# Mutations in a minibinder against a Micrococcus DUF732 protein

The target was a DUF732 domain-containing protein from Micrococcus.

Target sequence: MRTGRDTTRTARTTALLLLPLVLVGLTGCADDSDDGYVDFAAYEQEFHDYAERLPLPEGDSYGELRPPEEPTEYGVDAGRVLALSYYTCFWTREYLRAHDDGDVPRRDRAEGRLADGLKDPMIKYSVGNPEREALDEARLGDLTKFRQEVAANCPEGS

Starting binder: MILDVKLVREDKDGSKLVLYENDDGELVLARIDKKGKVTILDNPEEYNIRYIRFEILMRISLKN

Folding the sequences together gives this model.
Amino acid sequence: MRTGRDTTRTARTTALLLLPLVLVGLTGCADDSDDGYVDFAAYEQEFHDYAERLPLPEGDSYGELRPPEEPTEYGVDAGRVLALSYYTCFWTREYLRAHDDGDVPRRDRAEGRLADGLKDPMIKYSVGNPEREALDEARLGDLTKFRQEVAANCPEGS
Amino acid sequence: MILDVKLVREDKDGSKLVLYENDDGELVLARIDKKGKVTILDNPEEYNIRYIRFEILMRISLKN
Repeated sequence: MRTGRDTTRTARTTALLLLPLVLVGLTGCADDSDDGYVDFAAYEQEFHDYAERLPLPEGDSYGELRPPEEPTEYGVDAGRVLALSYYTCFWTREYLRAHDDGDVPRRDRAEGRLADGLKDPMIKYSVGNPEREALDEARLGDLTKFRQEVAANCPEGS
Repeated sequence: MILDVKLVREDKDGSKLVLYENDDGELVLARIDKKGKVTILDNPEEYNIRYIRFEILMRISLKN
């Protein structure tokens, strides 16, 4: 399942040999297979724009993305998916904290935010939809997957 | 070299934990530091990679 630029790709378009300023190619170096990758500026813009619509628990923040030193291209939607990933992780952590504190209103609010995440268009990038399974199990009192999620995937975890 | 990866997480020091498919079709867990040095990690179970939530695709141009 290849992303935005279709497939692991070879240069496809012969006419594009006219791209002697393969600077487009250098920065996005596999450009003769336009598979939907974007540069850091677009990735960062996707992330921040999408994050505006995904409120986090009080005290959490999306932070700033750092441009890498090596030339890097990003799949289309990568910034949006990253924002949803942070949202999911931070609300999962909030759920666990509220549960451990016995704070039912906070826990229920976090549950609602996680349910909202399952409706977000970027959920289409979820592999196997483990977010739905984890939420369903949490509603039945089994928090194992939530704890695994926070340990493995939260930006502050190591 | 151009490496197509799925981002698992980005750490505070600017390094990335990634998965990529090697020439044999096997998934490899690796750390790419901020200078582009790749270190293969031989214990993927420690990083719980079976639960990668989202496909966040990157294409990284490494030196040499």

All structures and binding outcomes were estimated computationally, and none has been measured.

## Round 1: Tyr51Glu, Glu55Tyr and Leu57Tyr

In the starting binder, the first parent, Tyr51 grazed the target's Gln148 and Asn153. Glu55 and Leu57 formed backbone hydrogen bonds with the target's Tyr125 and Gly75, respectively, and Glu55 also rested against its Val127.

The variant was predicted to be a far weaker binder than the parent. It could not be placed reliably on the target. Two bulky rings may have disturbed the backbone pairing, but no mutation was tested alone.

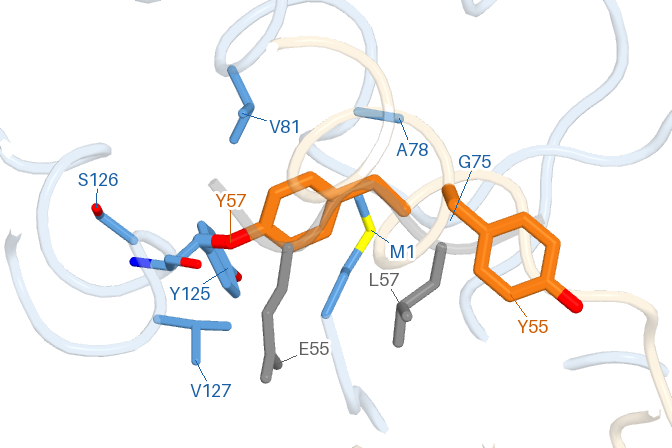
Leu57Tyr and Glu55Tyr near the target's Gly75, Tyr125 and Val127, with old side chains gray, new ones orange and target residues blue. Only one of the repeated predictions is pictured each time, with dashes for its possible hydrogen bonds; some don't hold up in repeat predictions, and the text doesn't count them.

## Round 2: Lys12Leu and Ile56Tyr

The binder's Lys12 hydrogen-bonded through its backbone to the target's Arg66, while Ile56 lay against the target's helical Ala78, Val81 and Leu82.

The computed binding call was a large loss. No dependable pose emerged. Tyrosine may be too large and polar for the hydrophobic patch that held isoleucine.

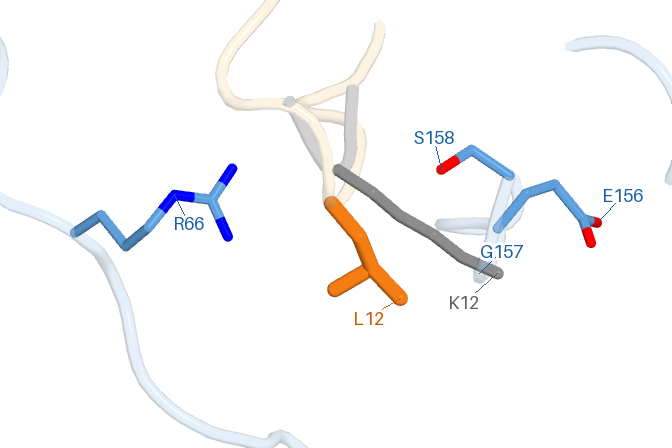
Lys12Leu near the target's Arg66 and Glu156.

## Round 3: Glu55Tyr and Leu57Met

Binder residues Glu55 and Leu57 paired with the target backbone at Tyr125 and Gly75.

Predicted recognition of the target was poorer. Met57 kept its backbone bond, whereas Tyr55 retained only the Val127 contact. The binder's Tyr51 gained a hydrogen bond to the target's Gln148, which apparently did not offset the lost pairing with Tyr125.

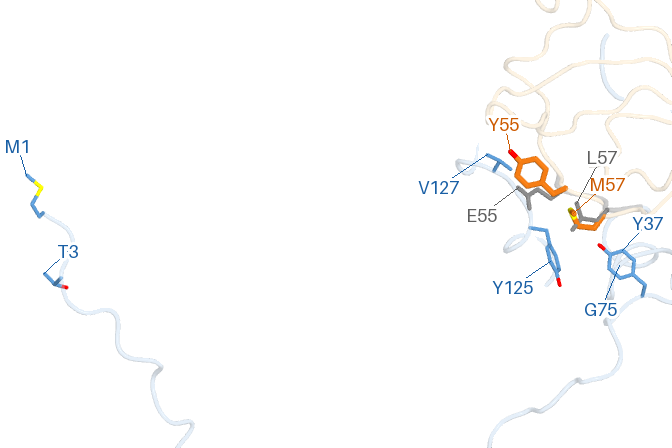
Leu57Met and Glu55Tyr near the target's Gly75, Tyr125 and Val127.

## Round 4: Glu10Asp and Ile52Leu

The binder's Glu10, in its first strand, brushed the target's Arg66 and Pro155. Ile52, in a binder loop, lightly touched the target's Val127.

Set against the parent, the variant was expected to bind far more weakly. Its position on the target was uncertain. Such faint contacts do not explain why two conservative mutations cost so much.

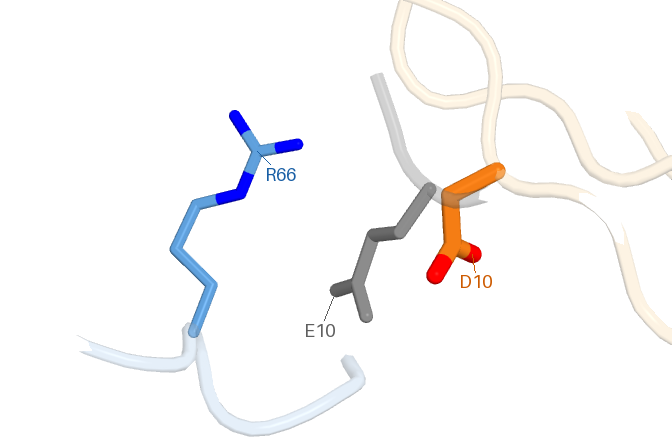
Glu10Asp near the target's Arg66.

## Round 5: Arg9Asp, Tyr51Asn and Ser61Leu

The binder's Arg9 skimmed the target's Ala152, and Tyr51 its Gln148 and Asn153. Ser61, in the binder's fifth strand, sat against the target's Pro71 and shared a backbone hydrogen bond with it.

This variant was modelled as a much weaker binder, without a reliable pose. Leucine may have crowded Pro71, or the charge reversal at position 9 may have suited the acidic target poorly.

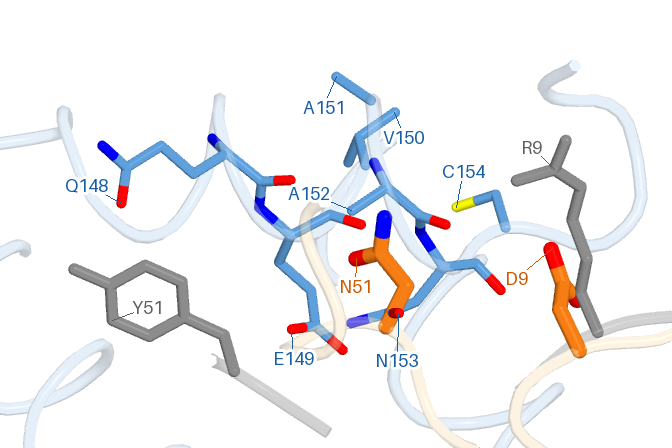
Tyr51Asn and Arg9Asp laid onto the parent's pose, near the target's Gln148, Ala152 and Asn153.

## Round 6: Arg53Asn and Ser61Leu

The binder's Arg53 formed a salt bridge with the target's Glu149, contacted its Pro130 and Asn153, and made backbone bonds to its Ser126 and Val127. Ser61 paired with the target's Pro71.

The predicted result was a large loss of binding. The complex could not be modelled with confidence. Short, neutral asparagine cannot form the salt bridge, although Ser61Leu, shared with round 5, could also be responsible.

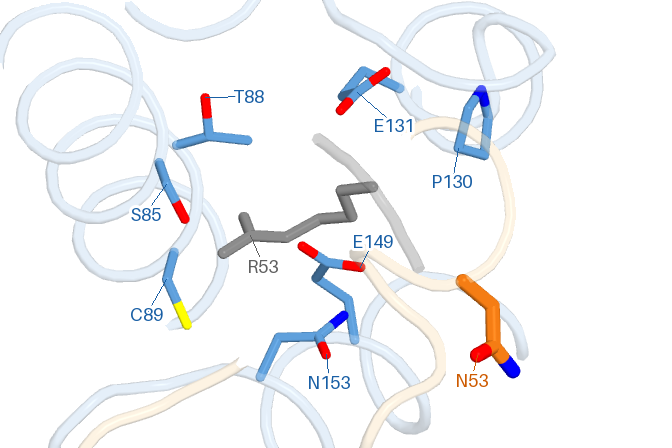
Arg53Asn laid onto the parent's pose, near the target's Pro130, Glu149 and Asn153.

## Round 7: Glu10Phe and Asp13Glu

The binder's Glu10 and Asp13 both grazed the target's Arg66, and Glu10 also its Pro155.

Modelled recognition was far poorer, and no trustworthy pose was found. Removing an acid near Arg66 may have mattered, but Glu10Asp kept the charge in round 4 and that variant also lost, so the cause remained unclear.

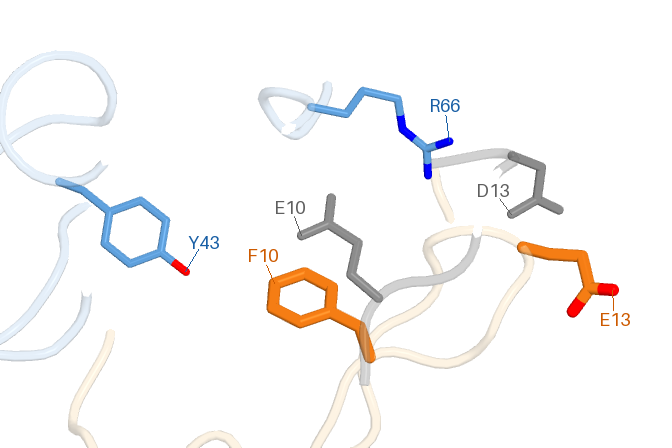
Glu10Phe and Asp13Glu near the target's Tyr43 and Arg66.

## Round 8: Phe54Lys and Glu55Gln

The binder's Phe54 nestled among the target's Val81, Leu84, Ser85, Ile123, Tyr125, Ser126 and Glu131. Its neighbor Glu55 paired with the backbone of the target's Tyr125.

Relative to the parent, the variant was predicted to bind much more weakly. It had no well-defined placement. Exchanging an aromatic ring for a charge in this largely hydrophobic pocket was the likelier cause.

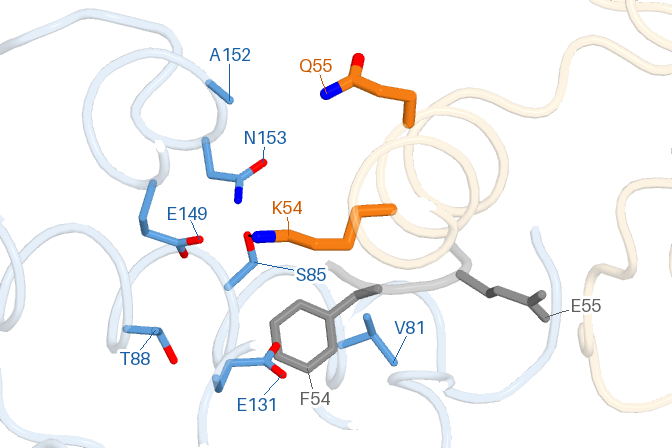
Phe54Lys and Glu55Gln with the target's Val81, Ser85, Thr88 and Glu131.

## Round 9: Asp4Lys and Glu55Val

The binder's Asp4 made only glancing contact with the target's Tyr37, while Glu55 engaged the target's Tyr125 and Val127.

The variant was computed to be a far weaker binder, again without a credible pose. Every variant lacking Glu55 had so far lost ground, hinting that glutamate matters there, though each carried another mutation.

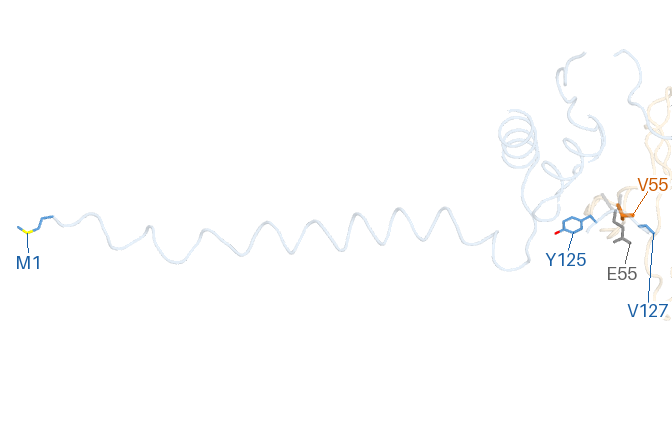
Glu55Val near the target's Tyr125 and Val127.

## Round 10: Lys12Gln, Met58Gln and Ser61Thr

The binder's Lys12 bonded through its backbone to the target's Arg66. In the fifth strand, Met58 leaned on the target's Tyr74 and Ser61 paired with its Pro71.

The predicted binding call was a gain, and the variant became the parent. Gln12 and Thr61 preserved the old contacts, and Gln58 reached the target's Thr72 as well as Tyr74. Threonine favors strands and is smaller than the leucine tried earlier, so it may have steadied the pairing, but the credit could not be divided.

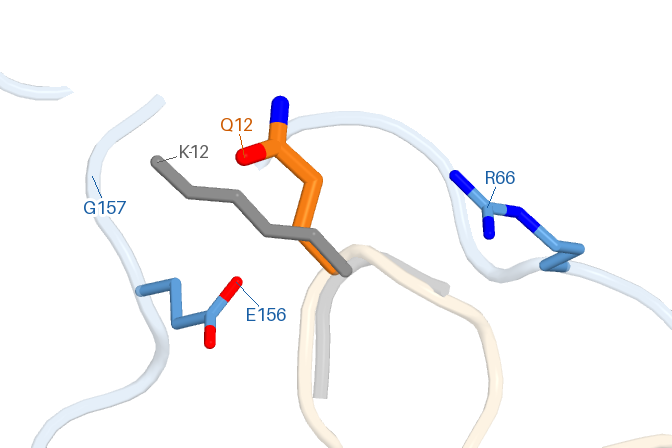
Lys12Gln near the target's Arg66 and Glu156.

## Round 11: Arg50Gly and Tyr51Pro

In the binder's loop, Arg50 had no persistent target contact, and Tyr51 rested against the target's Gln148.

Predicted recognition was better, and both mutations were carried forward. Pro51 lay along the target's helix at Lys145, Gln148 and Glu149, which Gly50 only brushed. The binder's Ile49 gained a backbone bond to the target's Asn153, and Ile52 reached the target's Pro130 and Glu131, while Gln12 lost its bond to Arg66. Flexible glycine followed by rigid proline may have shaped a turn that seated the loop more closely.

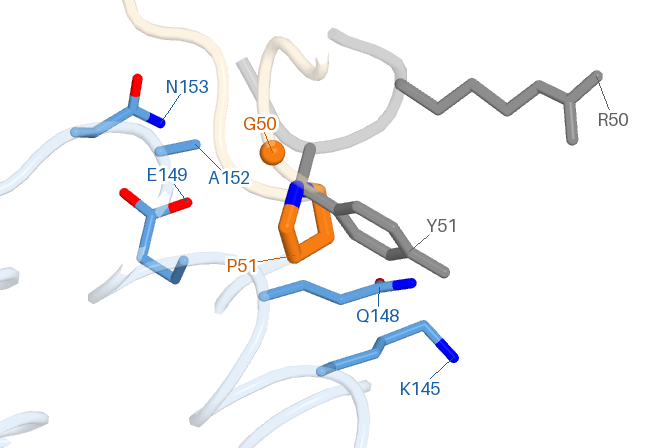
Tyr51Pro and Arg50Gly near the target's Lys145, Gln148, Glu149 and Asn153.

## Round 12: Pro51Ile, Ile52Gln and Ile56Leu

The binder's Pro51 lay along the target's Lys145, Gln148 and Glu149. Ile52 contacted the target's Pro130, Glu131 and Glu149, with backbone bonds to Glu149 and Asn153. Ile56 covered the target's Ala78, Val81 and Leu82.

Compared with the parent, the variant was expected to bind far more weakly. It could not be positioned reliably. Losing proline's rigidity, making position 52 polar or reshaping position 56 could each have contributed.

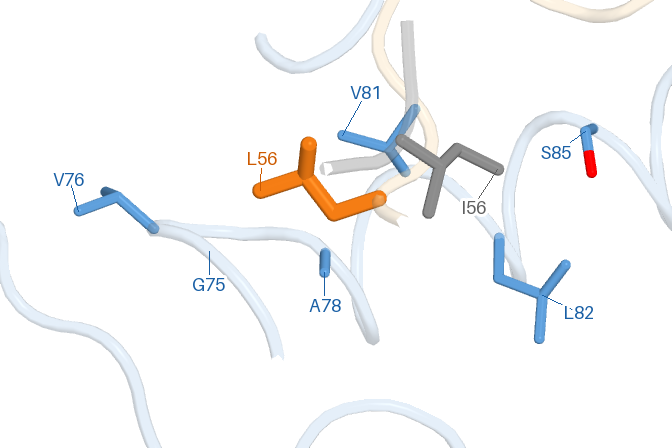
Ile56Leu laid onto the parent's pose, near the target's Ala78, Val81 and Leu82.

## Round 13: Asn48Gly and Ile52Pro

The binder's Asn48 rested on the target's Ala152, and the backbone of Ile52 bonded to the target's Glu149 and Asn153.

The variant was predicted to be a much weaker binder, and its pose was uncertain. Proline lacks a backbone NH and may have disrupted those bonds, while glycine left no side chain to meet Ala152.

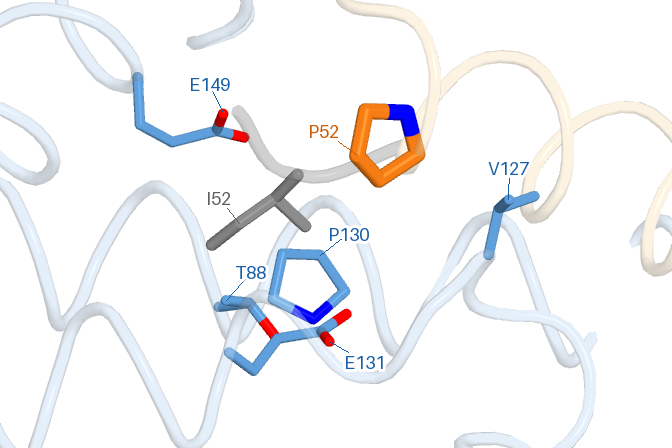
Ile52Pro laid onto the parent's pose, near the target's Pro130, Glu131 and Glu149.

## Round 14: Asp11Gln and Glu55Arg

The binder's Asp11 skimmed the target's Arg66, and Glu55 engaged the target's Tyr125 and Val127.

The computed call was a large loss of binding. Gln11 made no lasting contact, while Arg55 kept the backbone bond and lay against both Tyr125 and Val127. The contacts did not account for so large a drop.

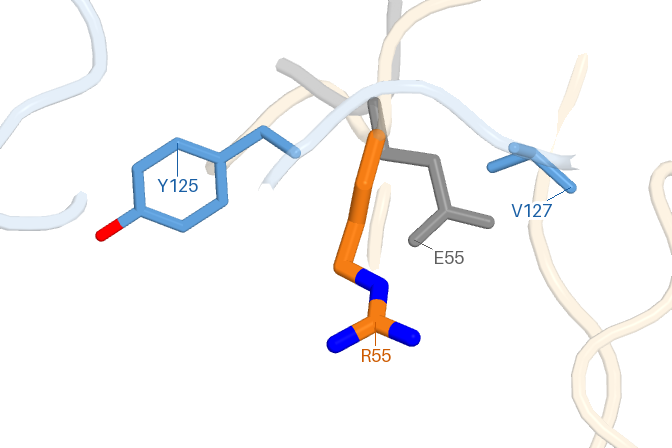
Glu55Arg near the target's Tyr125 and Val127.

## Round 15: Glu55Arg and Leu57Tyr

Binder residues Glu55 and Leu57 still paired with the target backbone at Tyr125 and Gly75.

Predicted recognition was far poorer. Both backbone bonds survived, and Arg55 again touched Tyr125 and Val127, so broken pairing could not explain this loss. The mutation shared with round 14 cast suspicion on Glu55Arg without isolating it.

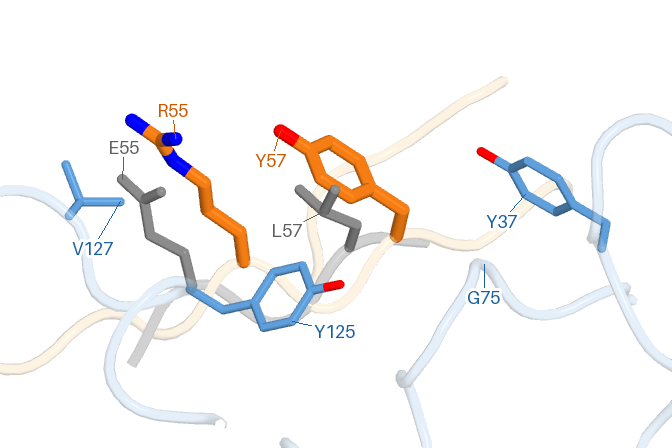
Leu57Tyr and Glu55Arg near the target's Tyr37, Gly75, Tyr125 and Val127.

## Round 16: Gln12Asn and Ile52Phe

The binder's Gln12 grazed the target's Arg66 and Glu156. Ile52 sat against the target's Pro130, Glu131 and Glu149, with backbone bonds to Glu149 and Asn153.

Measured against the parent's prediction, the variant was expected to bind more tightly, and it became the new parent. Asn12 settled against Glu156. Phe52 gave up Pro130 and the Asn153 bond, but kept Glu131 and Glu149 and reached the target's Thr88, Ala134 and Phe146. The binder's Phe54 also gained contact with Thr88. The larger ring probably filled a space between target helices, although Asn12 may have contributed.

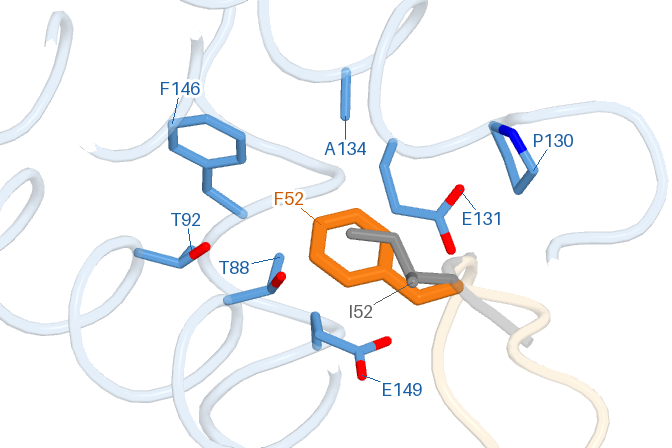
Ile52Phe among the target's Thr88, Glu131, Ala134, Phe146 and Glu149.

## Round 17: Arg9Pro and Gly36Arg

The binder's Arg9 hydrogen-bonded to the backbone of the target's Ala152, and Gly36, in the fourth strand, brushed the target's Glu70.

The variant was modelled as a far weaker binder than the parent. Pro9 lost the hydrogen bond and only grazed the target's Asn153. Arg36 bonded to the backbone of the target's Glu69 and lay against Glu70. Any benefit may have been outweighed by the lost bond or by proline distorting the binder's first strand.

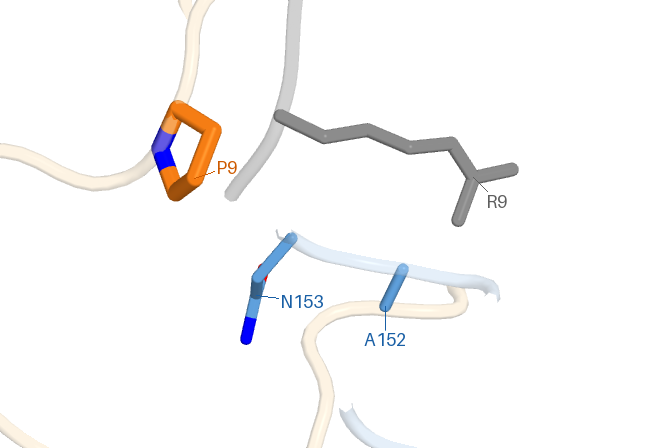
Arg9Pro near the target's Ala152 and Asn153.

## Final design

The round 16 variant was the best overall. It had a confidently modelled interface and was predicted to bind far better than the starting design, from which it differed by Lys12Asn, Arg50Gly, Tyr51Pro, Ile52Phe, Met58Gln and Ser61Thr.

Final binder: MILDVKLVREDNDGSKLVLYENDDGELVLARIDKKGKVTILDNPEEYNIGPFRFEILQRITLKN

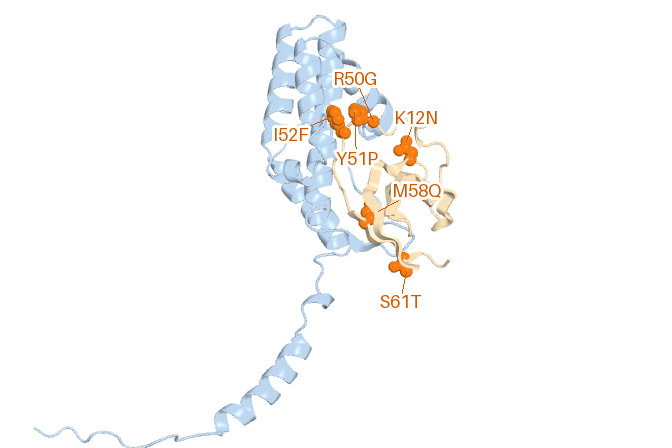
The final complex, with the target pale blue, the binder pale orange and side chains that differ from the start as orange spheres.

## What the target wants from a binder

The predictions favored an interface carried mainly by binder residues 48 to 61. In the loop, they favored Gly50 and Pro51 beside the target's Lys145–Asn153 stretch of helix, followed by Phe52 reaching its Thr88, Ala134 and Phe146. They also favored keeping Arg53 by the target's Val127 and Pro130, aromatic Phe54 in the pocket lined by Val81, Leu84 and Ile123, Glu55 at Tyr125, and hydrophobic Ile56 on Val81 and Leu82.

In the binder's strand, the preferred arrangement paired Leu57, Arg59 and compact Thr61 with the target backbone at Gly75, Glu73 and Pro71. Gln58 covered the target's Thr72 and Tyr74, and Arg59 formed a salt bridge with its Asp35.

The predictions disfavored variants that replaced binder residues Arg9, Glu10, Arg53, Glu55, Ile56 or Leu57, put a charge at 54, placed leucine, glutamine or proline at 52, or introduced leucine at 61. Because every round combined mutations, these preferences for individual positions remain inferences.